Side-chain preferences of a minibinder against CsoR

A phenylalanine near the C-terminus of CsoR, the copper-sensing transcriptional repressor of Bacilli, lies amid a helical surface of leucines and isoleucines bordered by charged residues. A 94-residue minibinder is modelled against this surface, meeting it with its third and fourth helices. All structures and binding effects described here are computed, and however reasonable they seem, none has been measured.

Target sequence: MEKHNEHKTLNHKSSKEKDQITNRLKRIEGQVRGIQNMVENDRYCVDILVQISAVQAAMKNVALHLLEDHAHHCVADAIKSGDGEQAISELLDVFKKFTKS

Starting binder sequence: GKMTREEAEEMVRRFREAQQNGASPDELVDLLEEILSEREESGDAEEIEEVLETGRELVENGQDEFVALFVETLFEALFVKEGIDEEDAREILQ

Predicted structure:
């Protein structure tokens, strides 16, 4: 119970790092509201799709940042526990969540 | 069996060169396979196969942006497993 719960949080992030993530998400939120306004004003579909693509790219960059930080912590934690042999296995588990089906 | 710092630096150099030359995600996984096969040791074959399978699946599922990150964090884990200090491993990957 204890080990799995700790792995499911934004463990060990400083207040500064959380602010950076939150600020990126706030910008994305504004972009989504912009898309909502475009729909409400009957903007051309292709123009809306371009903005959706931009939001997708921005969210993926947030995901990459979070995953990079989590992967590094997984490796460091495995090494500190004296279980360096399992570091690769834990890394594989993290990335398999993105491979889908 | 243990990896020297020079060996780790060469692995990273090859990977970075491929990135600079515009290697596709598929080509990066191919390079990973080549690099790992040159260092295959008894007892690691199953792990290497699972690593390559994971890399191929990222590509197949359109997760191209994660392939480079996968290779880099895999190298970090491998370097430390093979006896390179954690701080040195991160420095080499810079």
């Amino acid at each position: 119970m204890e080990k799995h719960n700790e792995h499911k949080t934004l463990n060990h992030k400083s207040s500064k790092e959380k602010d950076q993530i939150t600020n990126r998400l706030k910008r994305i939120e504004g972009q989504v509201r912009g898309i909502q306004n475009m729909v409400e004003n009957d903007r051309y579909c292709v123009d809306i799709l371009v903005q959706i693509s931009a939001v997708q790219a921005a969210m993926k960059n947030v995901a990459l940042h979070l995953l990079e930080d989590h992967a590094h912590h997984c490796v460091a934690d495995a090494i500190k526990s004296g279980d360096g042999e399992q570091a690769i296995s834990e890394l594989l588990d993290v990335f398999k969540k993105f491979t889908k089906s | 069996g243990k990896m020297t710092r020079e060996e780790a630096e060469e692995m990273v150099r090859r990977f970075r060169e491929a990135q600079q030359n515009g290697a596709s995600p598929d080509e990066l996984v191919d390079l990973l396979e080549e690099i790992l096969s040159e260092r295959e040791e008894s007892g690691d074959a199953e792990e290497i196969e699972e690593v390559l399978e994971t890399g191929r699946e990222l590509v197949e599922n359109g997760q191209d942006e994660f392939v480079a990150l996968f290779v880099e964090t895999l190298f970090e884990a491998l370097f430390v497993k093979e006896g390179i200090d954690e701080e040195d491993a991160r420095e080499i990957l810079q």

Each design makes one or more swaps in the running best, initially the starting binder, and is compared with it. Swapped residues always belong to the binder, and the residues they contact belong to CsoR.

The first design makes the swap E47→R in helix 3, where the glutamate rests against the target's I88. Predicted binding is essentially unchanged. The arginine keeps I88, reaches L92 and forms a salt bridge with E85, but the binder's L74 loses its contact with I88. Gains and losses may cancel, and the swap is not kept.

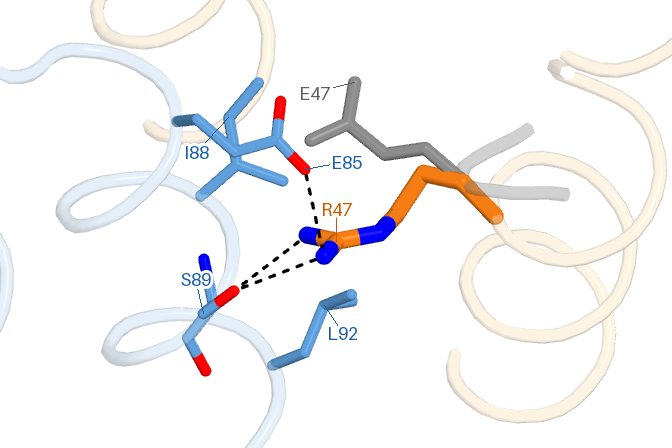
E47→R beside target E85, I88, S89 and L92, with the old side chain in gray, the new one in orange and target residues in blue. The close-ups each come from a single predicted structure, whose polar contacts are dashed; the description keeps to bonds found in a majority of the models.

In helix 4, E76→L + V80→T + K81→V replaces a glutamate hydrogen-bonded to H72, a valine against I79 and a lysine paired with E85. This design is predicted to bind about as tightly as the start, which stays in place. The leucine meets V75, the threonine retains I79 and the new valine touches G84, so nonpolar contact perhaps makes up for the lost polar links.

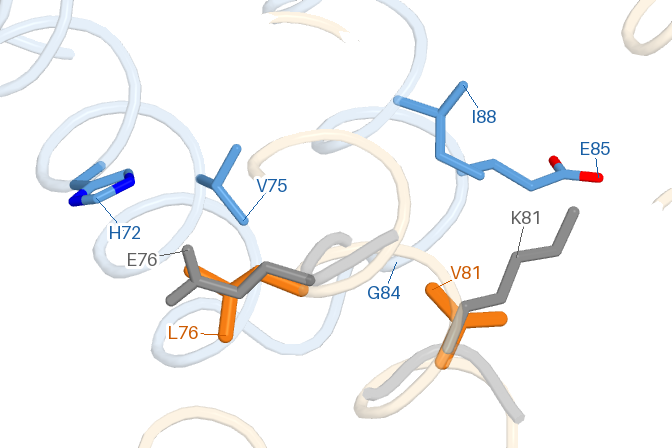
K81→V and E76→L with target H72, V75, G84, E85 and I88.

L69→I + F70→M + L78→W also alters helix 4. The binder's L69 lies against L67, E68 and F95, its F70 against L92 and F95, and its L78 only grazes I88. The result is predicted to bind more weakly and is set aside. Although the tryptophan settles on I88, the isoleucine trades L67 for L64 and the methionine gives up L92. Poorer central packing is a likely cause, though no single swap can be blamed.

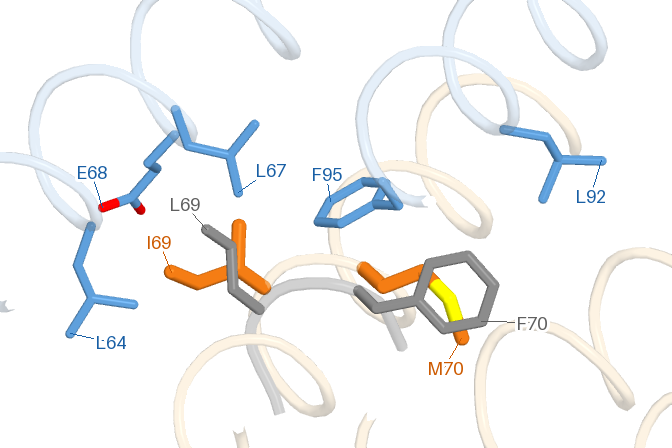
L69→I and F70→M with target L64, L67, E68, L92 and F95.

L74→I reshapes a helix 4 leucine that contacts I88 and L91. Computed binding hardly moves, and the leucine stays. The isoleucine merely brushes I88 and L92, which suggests that close packing at this position matters little.

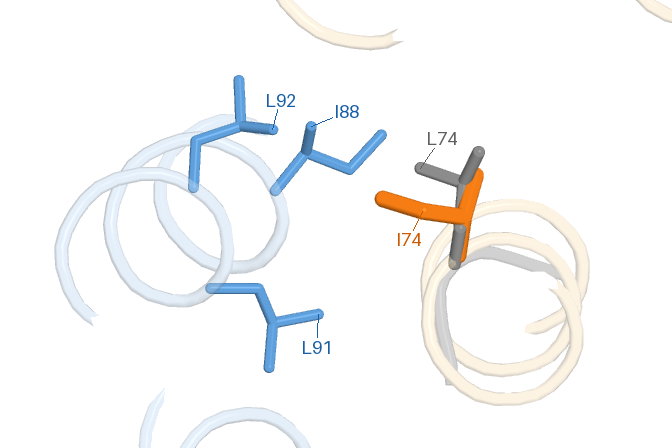
L74→I near target I88, L91 and L92.

E50→M + F66→D + F70→L changes a helix 3 glutamate that touches L92 and pairs with K96, a helix 4 ring that covers A63, L64, L67 and F98, and the ring against L92 and F95. The design is predicted to bind much more weakly and is discarded. It has no reliable placement from which to read contacts. Removing both rings, and putting a short carboxylate against a nonpolar patch, plausibly undermines the interface.

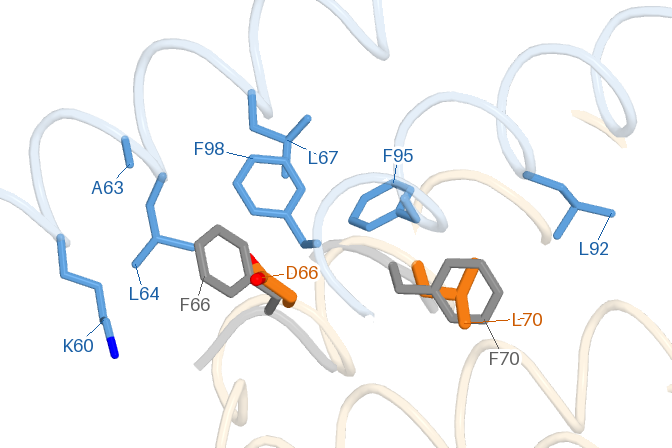
F66→D and F70→L laid onto the earlier design's pose, with target A63, L64, L67, L92, F95 and F98.

F66→R alone replaces the ring over A63, L64, L67 and F98. Predicted affinity stays level, so the start remains the running best. The arginine lies along L67 and hydrogen-bonds to the backbone of F98, while the binder's E65 loses its salt bridge to K60. A long side chain with a hydrocarbon stem and a polar tip can apparently stand in for this ring.

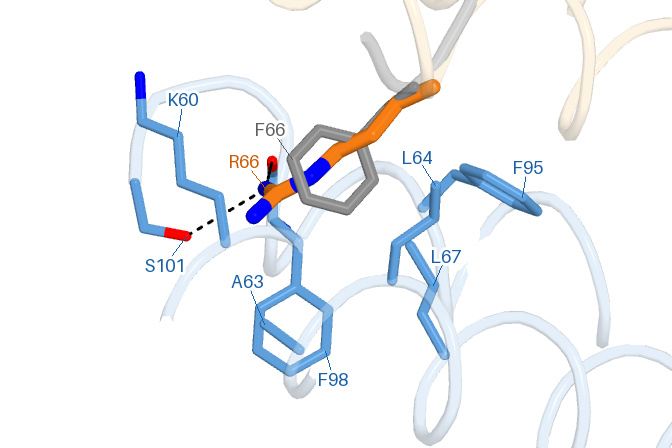
F66→R among target K60, A63, L64, L67, F98 and S101.

D44→G + E47→R + T54→V falls entirely in helix 3, where the aspartate has no lasting target contact, the glutamate touches I88 and the threonine touches L92. This combination is predicted to bind more tightly and becomes the running best. The arginine again pairs with E85 and lies across I88 and L92, now also hydrogen-bonding to S89, and the valine meets F95 and K96. Since E47→R alone makes no clear difference, the gain presumably requires at least one of its companions. A nonpolar valine beside the target's F95 is an attractive explanation, but it is not tested separately.

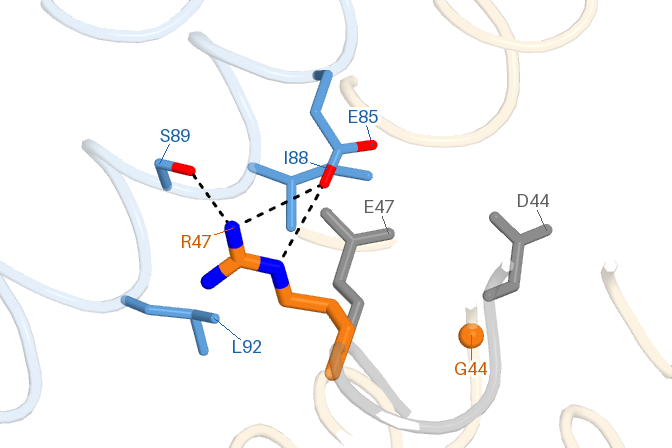
E47→R and D44→G with target E85, I88, S89 and L92.

F70→E puts an acid in place of the ring that contacts L92 and F95. The binder is predicted to bind far more weakly, and the phenylalanine is retained. No dependable bound arrangement emerges. This single swap probably both removes hydrophobic packing and forces a charge between nonpolar side chains, a reading consistent with the earlier losses in designs carrying methionine or leucine here, which also lack the ring.

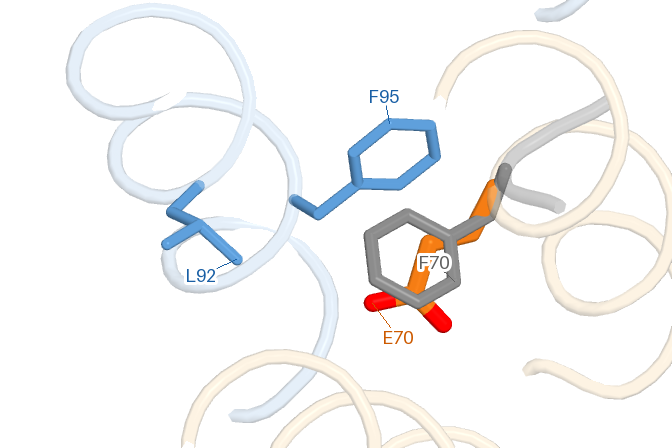
F70→E facing target L92 and F95.

A89→M lengthens a helix 5 residue that has no regular contact with CsoR. Tighter binding is predicted, and the swap is carried forward. The methionine only skims I79, but the binder's V80 gains A78 and G82, and its L74 exchanges L91 for I88. So light a direct contact hardly explains the gain, which may come from a small adjustment in how helix 4 sits.

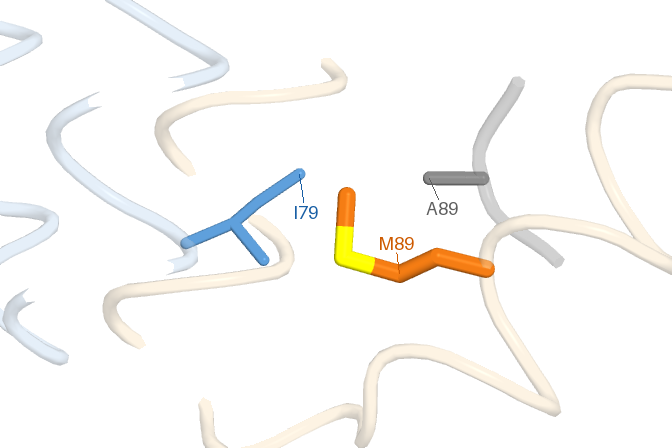
A89→M near target I79.

In V51→I + F66→W + T73→V, the original helix 3 valine touches L92, the phenylalanine now spans K60, A63, L64, L67 and F98, and the helix 4 threonine meets A71 and L91. The design is predicted to bind more weakly and is dropped. Binder positions 51 and 73 keep their partners, whereas the tryptophan loses K60 and A63, and the binder's L58 and Q63 come away from F98. The larger ring may crowd this end of the interface, although the other swaps could contribute.

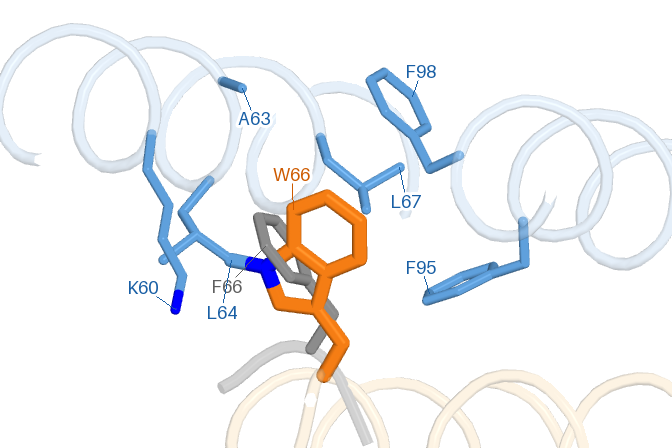
F66→W among target K60, A63, L64, L67, F95 and F98.

E10→D + F66→R + E76→Q involves a helix 1 glutamate without a steady target partner, the same broadly packed phenylalanine, and a glutamate that by now rests on V75. Together the swaps are predicted to make the binder bind more tightly, and all three enter the running best. The aspartate stays out of contact, the glutamine keeps V75, and the arginine lies on L67 while hydrogen-bonding to the backbone of F98 and S101. Nearby, the binder's N61 packs against T99 and K100, and its Q63 takes over from N61 a hydrogen bond to the T99 backbone. A better hold on the target's tail may outweigh the lost salt bridge between binder E50 and target K96. However, F66→R alone is neutral in the starting binder, so it cannot take sole credit.

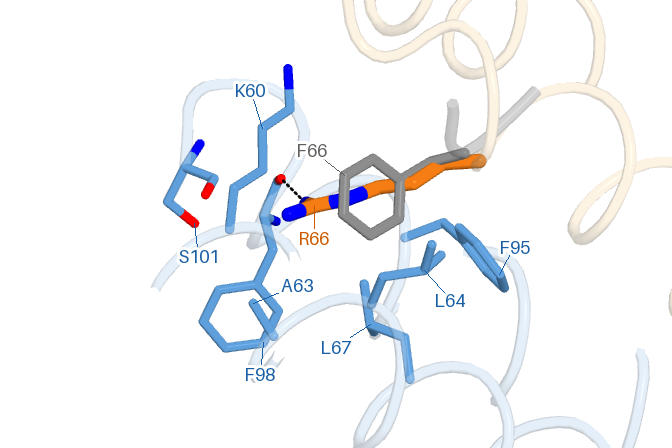
F66→R with target L64, L67, F95, F98 and S101.

R66→L + T73→V + A77→F replaces that arginine, with its L67 contact and backbone bonds, along with two other helix 4 residues: a threonine against A71, V75 and L91, and an alanine against A87 and I88. Predicted binding is much weaker, and the swaps are rejected. The complex cannot be modelled with confidence. A phenylalanine may not fit where a methyl group sits close to the target helix, and leucine cannot supply the arginine's hydrogen bonds.

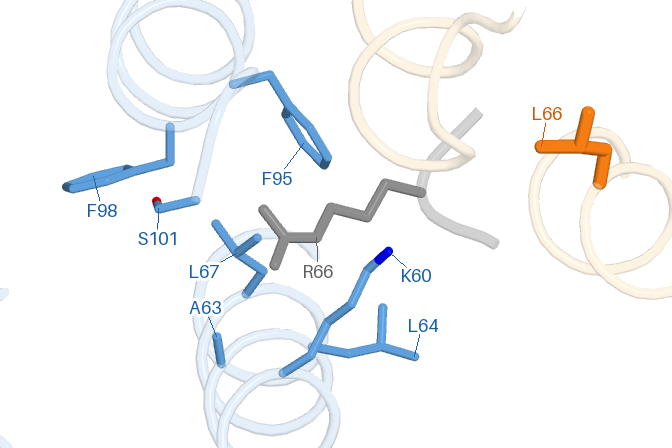
R66→L laid onto the earlier design's pose, with target L64, L67, F98 and S101.

Q76→Y + E86→F + M89→F introduces aromatic rings at the glutamine touching V75 and at two helix 5 residues that both now touch I79. This design is predicted to bind more weakly than the running best, which is retained. Each ring keeps its predecessor's partner, while the binder's K81 loses packing against E85 and its V54 and L69 gain contacts. These changes do not readily explain the result.

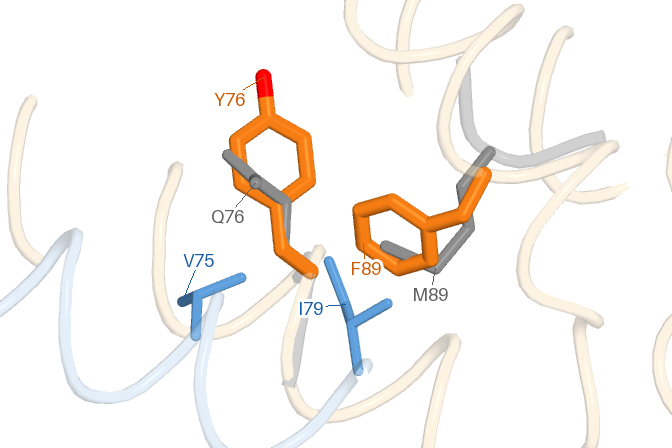
M89→F and Q76→Y beside target V75 and I79.

E57→Q + N61→F + L74→P alters a helix 3 glutamate on T99, an asparagine on T99 and K100, and the helix 4 leucine on I88. The prediction is for far weaker binding, and the design is abandoned. No trustworthy pose is found. Proline lacks the backbone amide hydrogen that a helix uses, so it may distort helix 4 at a position where isoleucine is tolerated; the new ring could also disturb the target's tail.

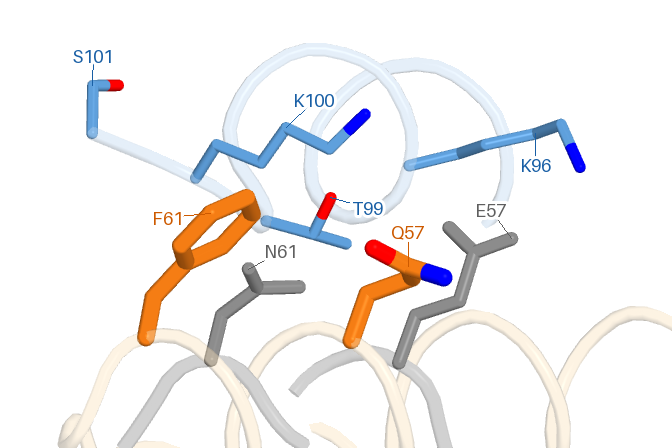
N61→F and E57→Q laid onto the earlier design's pose, with target K96, T99, K100 and S101.

G62→Y + E65→I + K81→R changes a loop glycine whose backbone hydrogen-bonds to K60, a helix 4 glutamate against L64, and the lysine that pairs with E85 and touches G84 and I88. It is predicted to bind much more weakly and is not adopted. The arginine preserves the lysine's contacts, but the isoleucine scarcely reaches L64. The tyrosine engages F98, T99 and S101, while the binder's N61 loses T99 and K100 and its Q63 loses the bond to T99. Replacing glycine may rearrange the loop at a cost that the new contacts cannot repay.

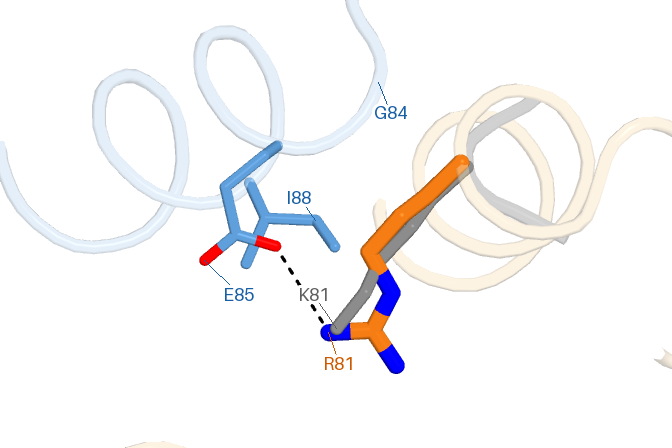
K81→R beside target G84, E85 and I88.

V80→E exchanges a valine nestled among A78, I79, G82 and G84 for an acid. A large loss of affinity is predicted, and the valine stays. The variant finds no convincing position on CsoR. This snug site probably suits a compact side chain, as threonine's tolerance in an earlier combination suggests, and offers a longer, charged one too little room or water.

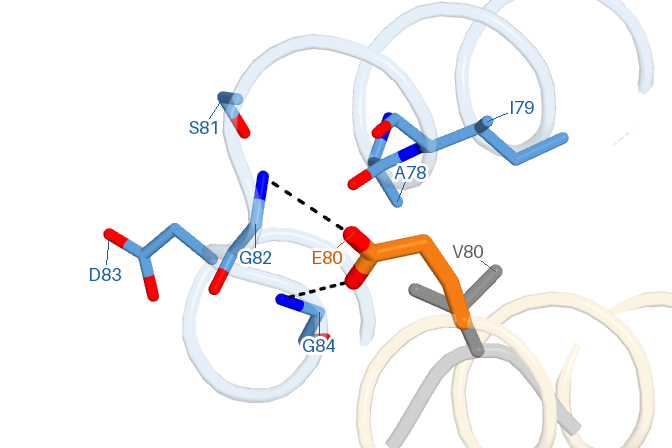
V80→E among target A78, I79, S81, G82, D83 and G84.

The best design overall carries E10→D + D44→G + E47→R + T54→V + F66→R + E76→Q + A89→M. It is predicted to bind far more tightly than the start, and its interface is modelled with confidence.

Final binder sequence: GKMTREEAEDMVRRFREAQQNGASPDELVDLLEEILSEREESGGAERIEEVLEVGRELVENGQDERVALFVETLFQALFVKEGIDEEDMREILQ

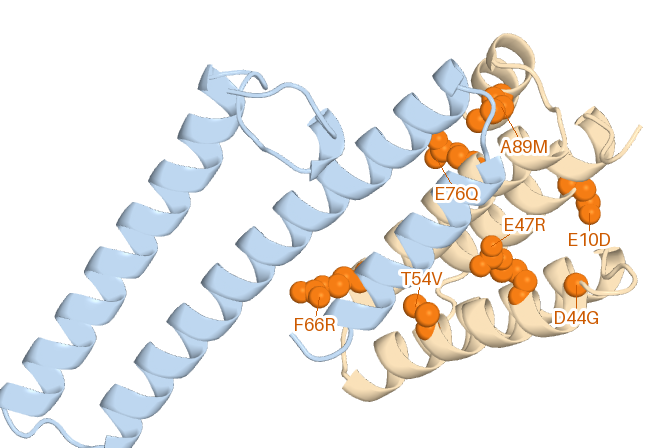
The whole final complex, with the target in pale blue, the binder in pale orange and side chains that differ from the start as orange spheres.

The predictions favor a binder that covers CsoR's nonpolar surface with closely fitted side chains. The clearest requirements, each isolated by a single swap to glutamate, are a hydrophobic residue at binder position 70, best represented by phenylalanine against target L92 and F95, and a compact, uncharged residue at position 80 beside target I79. The binder's V54, L69, T73 and small A77 complete this surface, and methionine at position 89 helps at its margin.

At the edges, the favored design uses long polar side chains: binder R47 toward target E85 and S89, and binder R66, with N61 and Q63, toward the target's tail. Both arginines accompany gains only in combination with other swaps. The predictions argue against acids at binder positions 70 and 80. Less directly, because the evidence comes from combined swaps, they also disfavor aspartate or tryptophan at 66, bulky rings at 62 and 77, added aromatics around target V75 and I79, and proline within helix 4.